Student: The target is a bacterial hydroxyproline-2-epimerase: MAKHIFDCIDAHTCGNPVRLVRSGAPELIGENMMDKREHFIKDYYWILKSLMFEPRGHDLMSGGFLYQPKSDEFDVGILFIETSGCLPMCGHGTIGLVTIMIEEKLVIPKNKGMVILETPAGRVDAYFSVKNGKVSM
The starting binder is this nanobody, numbered sequentially along its chain: EVQLQESGGGLVQAGGSLRLSCAASGSIDRIASSGWYRQAPGKQREVVAVITTVDIIKYVDSVKGRFTISRDNAKNTVYLQMNSLKPEDTAVYYCNVLLRDPYSTREWGKGTLVTVSS

A model of the two together, with the target as the first chain:
């Protein structure tokens, strides 16, 4: 059996550590991010433990995965993970994940200065600005 | 620099299929996203499909359900599978990449002609 490899981008946003999983995210069944979250919790919770708990992570870290959203109304689907669980929404996680996705061009928003997220808790419109290649929210 | 080589264009009857390929070479580690654009005679160039390095995909509405963009990392190639082709799909199709740099530089292929006859 092949090893599991996760390619991550780790950053700090206003002193909050964040981990975006760039590759290795599990393939999830679900018509929307709420259903995908249920599948992750049921079959893939070991990934959260592997990435967010010591020695690879810690209690202060927010993490997440990017998924194709349910419709083109959204720019991207997000799944949040941290030691407390696979949360339906995370404010600090949103700030960090949006910063990384925009700076690394992992997502190209339809609207200038705004990215529309599908979260398990619903739609989130995240506003940002870019100055000298750096994102602020 | 990134060089792009398109292939797969041609003449096809309505209802038919074509597969476009775009092989990338050079500084490919700089690529943030890849895509296909098209320009019909007398019209402005429009986006058809975009795929990022984390496989987030977007399509223009007129091709949803008919076109599929994909990539093969081992070959540094991006594909556009075009099914159920219509005369209004007739255009020159361009491969494009967005680079990771402060200027958001784009590199373009020379284009490949797709003609769909009725």
């Amino acid at each position: 059996m092949a090893k599991h490899i996760f390619d991550c981008i780790d950053a700090h946003t206003c002193g909050n550590p964040v981990r975006l999983v760039r590759s290795g995210a599990p393939e999830l069944i679900g018509e929307n991010m709420m259903d995908k979250r249920e599948h992750f919790i049921k079959d893939y919770y070991w990934i959260l433990k592997s990435l967010m708990f010591e020695p690879r992570g810690h209690d202060l870290m927010s993490g997440g995965f990017l998924y194709q959203p349910k419709s083109d109304e959204f720019d991207v689907g997000i799944l949040f993970i941290e030691t407390s669980g696979c949360l339906p929404m995370c404010g600090h996680g949103t700030i960090g994940l949006v910063t990384i996705m925009i700076e690394e061009k992992l997502v190209i928003p339809k609207n200038k200065g705004m990215v529309i997220l599908e979260t398990p808790a619903g739609r989130v419109d995240a506003y940002f600005s870019v100055k000298n290649g750096k994102v602020s929210m | 620099e990134v060089q792009l080589q398109e292939s797969g264009g041609g003449l096809v009857q309505a209802g038919g299929s074509l597969r476009l390929s775009c092989a990338a070479s050079g500084s490919i580690d700089r690529i943030a996203s890849s895509g296909w654009y098209r320009q019909a005679p007398g019209k402005q160039r429009e986006v058809v499909a975009v795929i990022t390095t984390v496989d987030i995909i977007k399509y223009v509405d007129s091709v949803k359900g008919r076109f599929t963009i994909s990539r093969d990392n081992a070959k540094n190639t991006v594909y556009l599978q075009m099914n159920s082709l219509k005369p209004e799909d007739t255009a020159v199709y361009y491969c494009n990449v967005l680079l990771r740099d402060p200027y958001s530089t784009r590199e373009w292929g020379k284009g490949t002609l797709v003609t769909v006859s009725s």

Tutor: All structures and effects here are computed, not measured, and come from comparing predicted interfaces.

Student: What is the expected effect of A32P with D55T on binding?

Tutor: It is expected to diminish binding. The binder's Ala32, in CDR1, rests against target Lys105, while Asp55 in CDR2 only grazes target Gln68. The mutant has no reliable placement. Proline may distort CDR1, but the two effects cannot be separated.

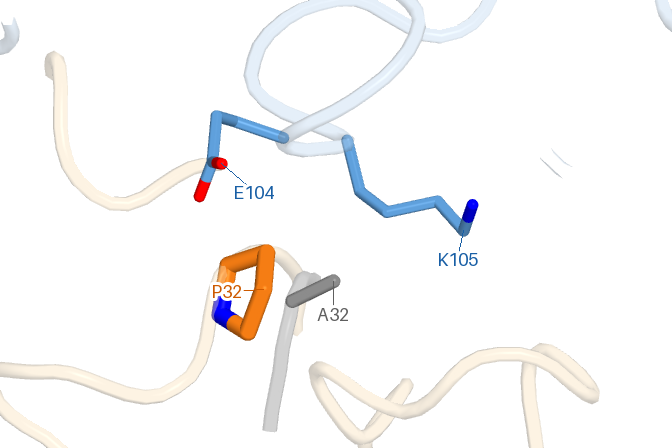
A32P near target Glu104 and Lys105, with the old side chain gray, the new one orange and target residues blue. In every panel, a dashed line is a polar contact in that particular model; the discussion ignores those that don't recur across predictions.

Student: Could S33Y with V54L boost predicted binding?

Tutor: No, it is predicted to reduce binding greatly. Binder Ser33 brushes target Ile108, and Val54 sits against target Arg22 and Leu106. With both enlarged, no convincing complex emerges, perhaps because of crowding.

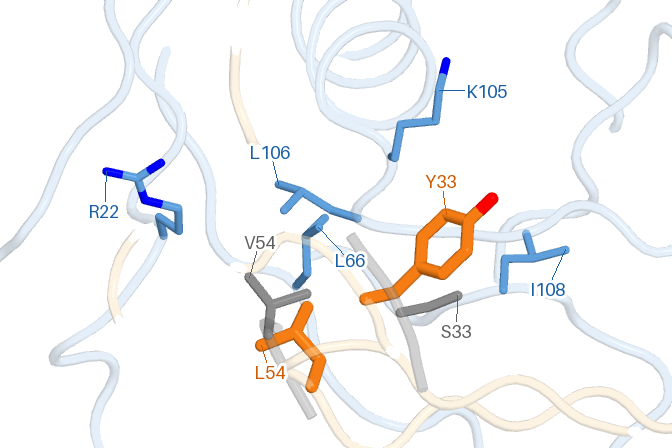
S33Y and V54L with target Arg22, Leu66, Lys105, Leu106 and Ile108.

Student: What would you expect K58H to do to binding strength?

Tutor: Probably weaken it, the predictions say. Lys58 in CDR2 forms a salt bridge with target Asp75. Histidine is shorter and mostly uncharged, so it plausibly cannot keep that pairing, and the binder's position becomes uncertain.

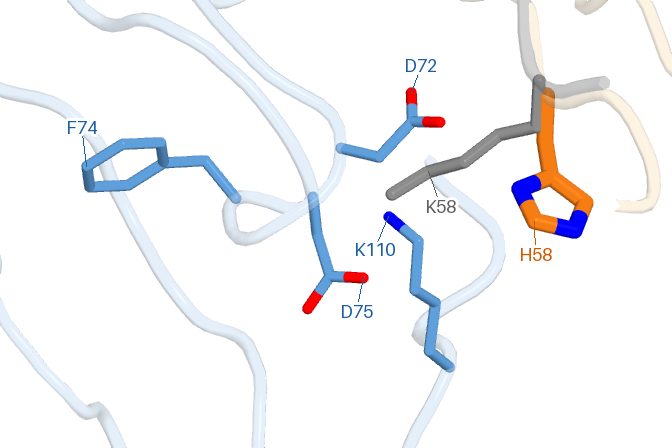
K58H beside target Asp72, Phe74, Asp75 and Lys110.

Student: Up, down or flat: how does D55H affect predicted binding?

Tutor: Roughly flat. Histidine, like aspartate, only skims target Gln68, so this side chain seems to contribute little. We keep the starting design.

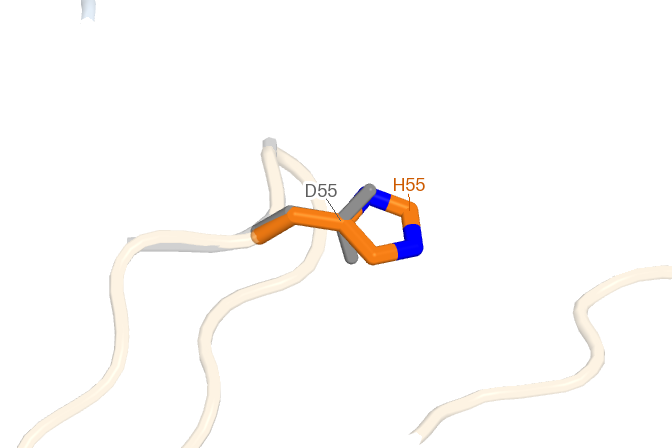
D55H, with no target residue near enough to draw.

Student: Is the predicted effect of S33P with S104P on affinity positive, negative or null?

Tutor: Strongly negative. Binder Ser33 lightly touches target Ile108, and Ser104 in CDR3 does the same with target Lys105. The mutant finds no dependable fit. Those contacts are minor, so I suspect proline's constraint on the backbone of one or both loops.

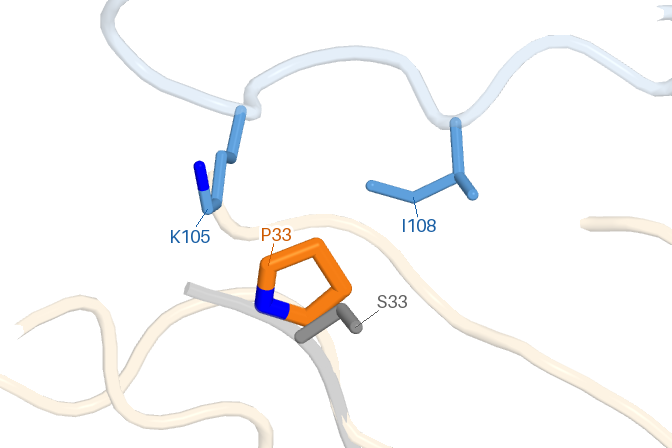
S33P near target Lys105 and Ile108, with the mutant overlaid on the earlier pose.

Student: What effect should I expect from T52S with K58I?

Tutor: Essentially none on predicted binding, but the nanobody docks differently. Originally, Thr52 in CDR2 lies against target Leu106 and hydrogen-bonds to its backbone, while Lys58 pairs with Asp75. Now Ser52 meets target Ile95, and Ile58 meets Thr94, Ile95 and Ala126. The tie therefore does not show that the original contacts are dispensable, and the starting design stays.

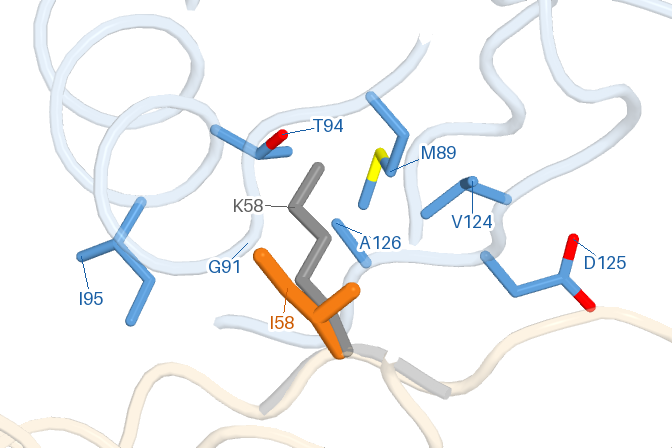
K58I among target residues including Thr94, Ile95 and Ala126, with the old binder overlaid on the new pose.

Student: Could T52I with I56W improve predicted binding?

Tutor: No, binding is expected to fall sharply, and the pose is no longer trustworthy. T52I removes a hydroxyl that may supply the hydrogen bond to target Leu106. Tryptophan may also be too bulky where binder Ile56 fits against target Tyr67 and Val76.

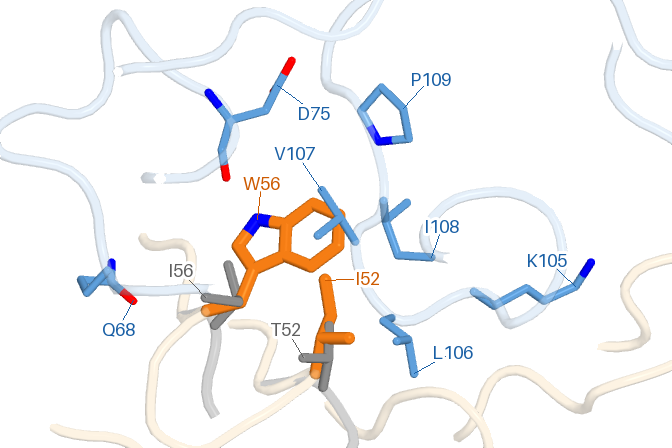
T52I and I56W near target Gln68, Asp75 and Lys105 through Pro109, with the mutant overlaid on the earlier pose.

Student: What might A32F with V54I do to modelled binding strength?

Tutor: Probably weaken it considerably. Both add bulk at existing contacts, binder Ala32 with target Lys105 and Val54 with Arg22 and Leu106. No credible arrangement results. Phenylalanine is the larger change, though its effect is not isolated.

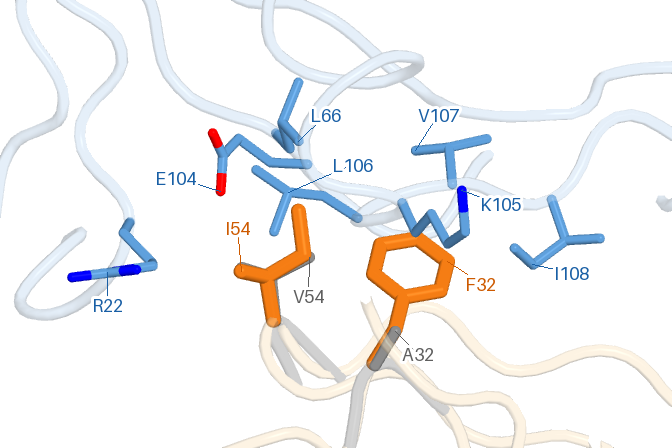
A32F and V54I near target Arg22, Leu66 and Glu104 through Ile108, with the mutant overlaid on the earlier pose.

Student: Does S104D send predicted binding up, down or leave it flat?

Tutor: Up, by a lot. Where serine only grazes target Lys105, aspartate forms a salt bridge with it, which probably explains the gain. An unfavorable approach between binder Arg100 and target Arg22, both positive, also disappears. This becomes the best design so far, and the next mutants build on it.

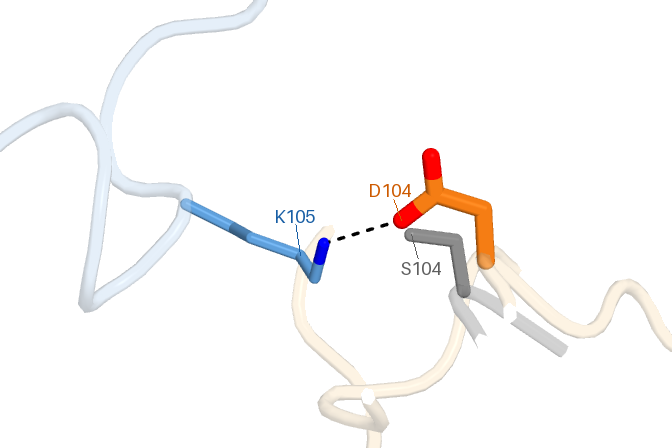
S104D beside target Lys105.

Student: Is T53N with V54I predicted to be positive, negative or null for affinity?

Tutor: Negative. In CDR2, Asn53 loses threonine's light touch on target Leu106, while Ile54 keeps valine's contacts and adds target Leu66. Meanwhile, binder Arg100 loses its hydrogen bond to the backbone of target Glu104 and approaches Arg22 again. Those shifts may outweigh the extra packing.

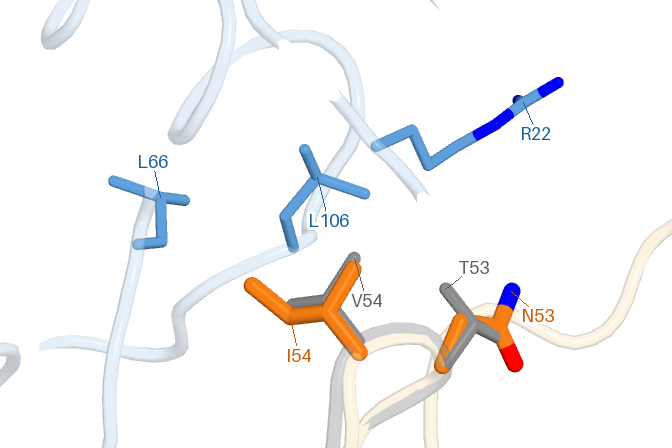
T53N and V54I with target Arg22, Leu66 and Leu106.

Student: What is the expected effect of K58E?

Tutor: It is expected to diminish binding severely. In the best design so far, Lys58 pairs with target Asp75 and hydrogen-bonds to the backbone of Ile108. Glutamate would face Asp75 with a like charge, and the mutant has no settled pose. As with histidine, this suggests the site favors a positive side chain.

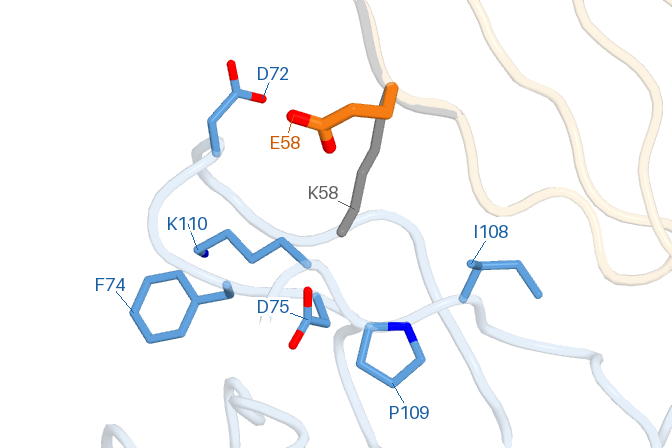
K58E near target Asp72, Phe74, Asp75 and Ile108 through Lys110, with the mutant overlaid on the earlier pose.

Student: Could I28T boost predicted binding?

Tutor: No, binding is expected to stay about level. Neither isoleucine nor threonine at this CDR1 position makes lasting contact with the target, so the substitution is not carried forward.

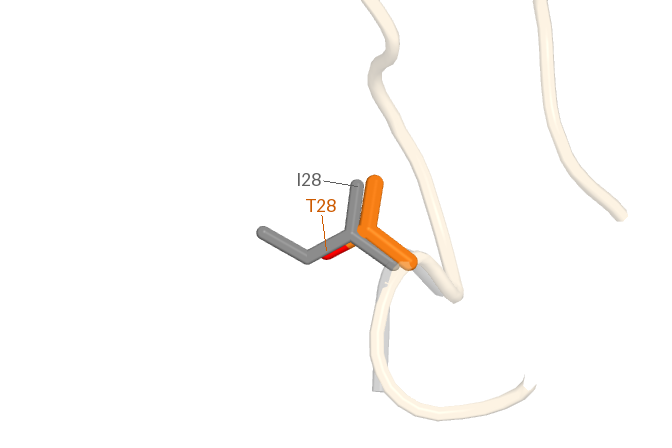
I28T, with no target residue within drawing range.

Student: What would you expect from V54L with L98I?

Tutor: Much weaker predicted binding. Leu54 adds target Leu66 to valine's contacts. In CDR3, however, Leu98 lies against target Lys105 and Ile108, whereas isoleucine only brushes Ile108. Binder Ile56 also loses target Val76, and Lys58 nears the like-charged Lys110. Either substitution could be unsettling the fit.

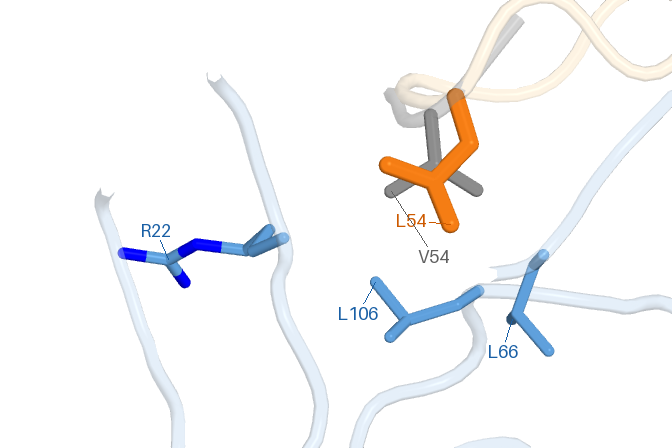
V54L with target Arg22, Leu66 and Leu106.

Student: For A32E with Y59F, is predicted binding up, down or flat?

Tutor: Far down, with no reliable docking. Binder Ala32 contacts target Lys105, and Tyr59 in CDR2 grazes target Asp72. Glutamate might seem a good partner for that lysine, but it is larger than alanine and target Glu104 is nearby. The loss of tyrosine's hydroxyl could also contribute.

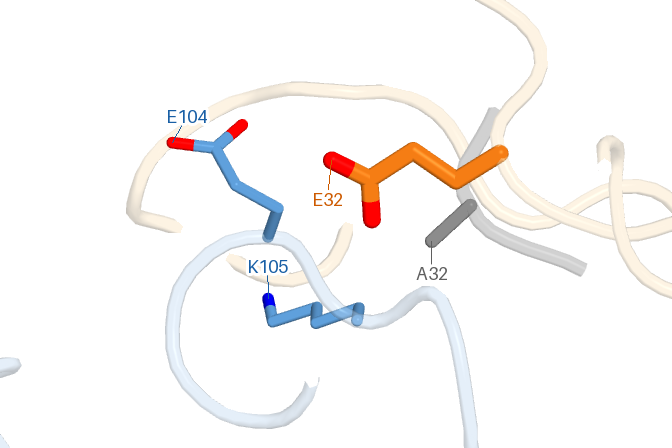
A32E beside target Glu104 and Lys105.

Student: Is the expected effect of D104G on affinity positive, negative or null?

Tutor: Strongly negative. Glycine gives up the salt bridge to target Lys105 and makes no steady contact in its place. Since aspartate outperforms both serine and glycine here, the charge pairing probably matters.

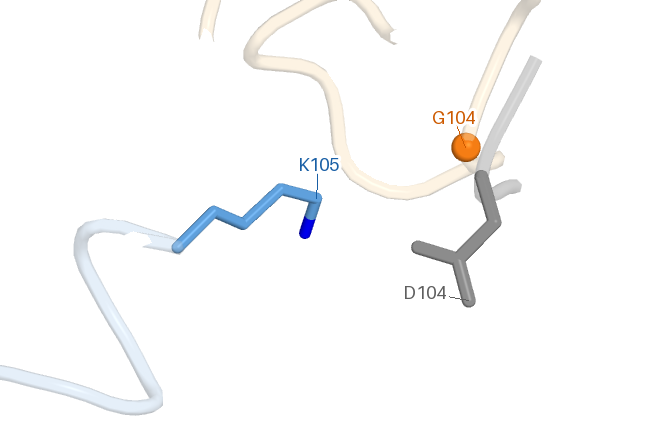
D104G near target Lys105.

Student: What is the expected effect of S34T with L99Y?

Tutor: It is expected to enhance binding. In CDR1, neither Ser34 nor Thr34 holds a contact with the target. In CDR3, Leu99 only skims target Lys105, whereas Tyr99 hydrogen-bonds to it through its own backbone. Binder Val50 and Thr52 gain packing on target Ile108, which Leu98 loses, and Thr52 also reaches Val107. This suggests a subtle repositioning, which I cannot credit to either substitution alone. Both are kept.

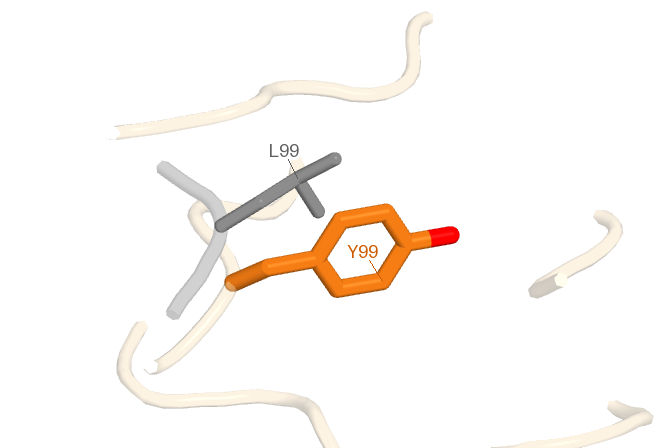
L99Y, with no target residue close enough to show.

Student: Which design is best overall?

Tutor: The one carrying S34T, L99Y and S104D, which has a confidently modelled interface and is predicted to bind far better than the start: EVQLQESGGGLVQAGGSLRLSCAASGSIDRIASTGWYRQAPGKQREVVAVITTVDIIKYVDSVKGRFTISRDNAKNTVYLQMNSLKPEDTAVYYCNVLYRDPYDTREWGKGTLVTVSS

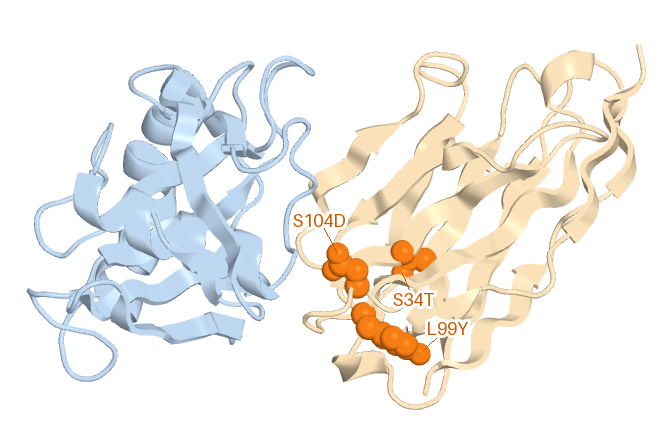
The final complex, with the target pale blue, the binder pale orange and side chains that differ from the start as orange spheres.

Student: What does this target want from a binder?

Tutor: The predictions favor a close fit around the target loop from Glu104 to Ile108. Target Lys105 is central, taking a salt bridge from binder Asp104, packing from Ala32 and Leu98, and hydrogen bonds from the backbones of Tyr99 and Asp101. An acidic side chain at binder position 104 is the clearest single gain.

They also favor positive side chains facing the target's acids: Lys58 for Asp75, framework Lys64 for Asp72, and Arg100 for Glu104, although only position 58 is tested directly. Compact CDR2 residues supply packing, with Val50 on target Ile108, Thr52 on Leu106 through Ile108, Val54 on Arg22 and Leu106, and Ile56 on Tyr67 and Val76. Thr52 adds a hydrogen bond to Leu106, and the backbone of Ile57 adds one to Gln68.

The predictions argue against histidine or glutamate at binder position 58 and glycine at 104. Mutants with added bulk at 32, 33, 54 or 56, or proline at 32, 33 or 104, also fare worse, though each carries two substitutions. Positions 28 and 55 tolerate the single substitutions tried there, without benefit.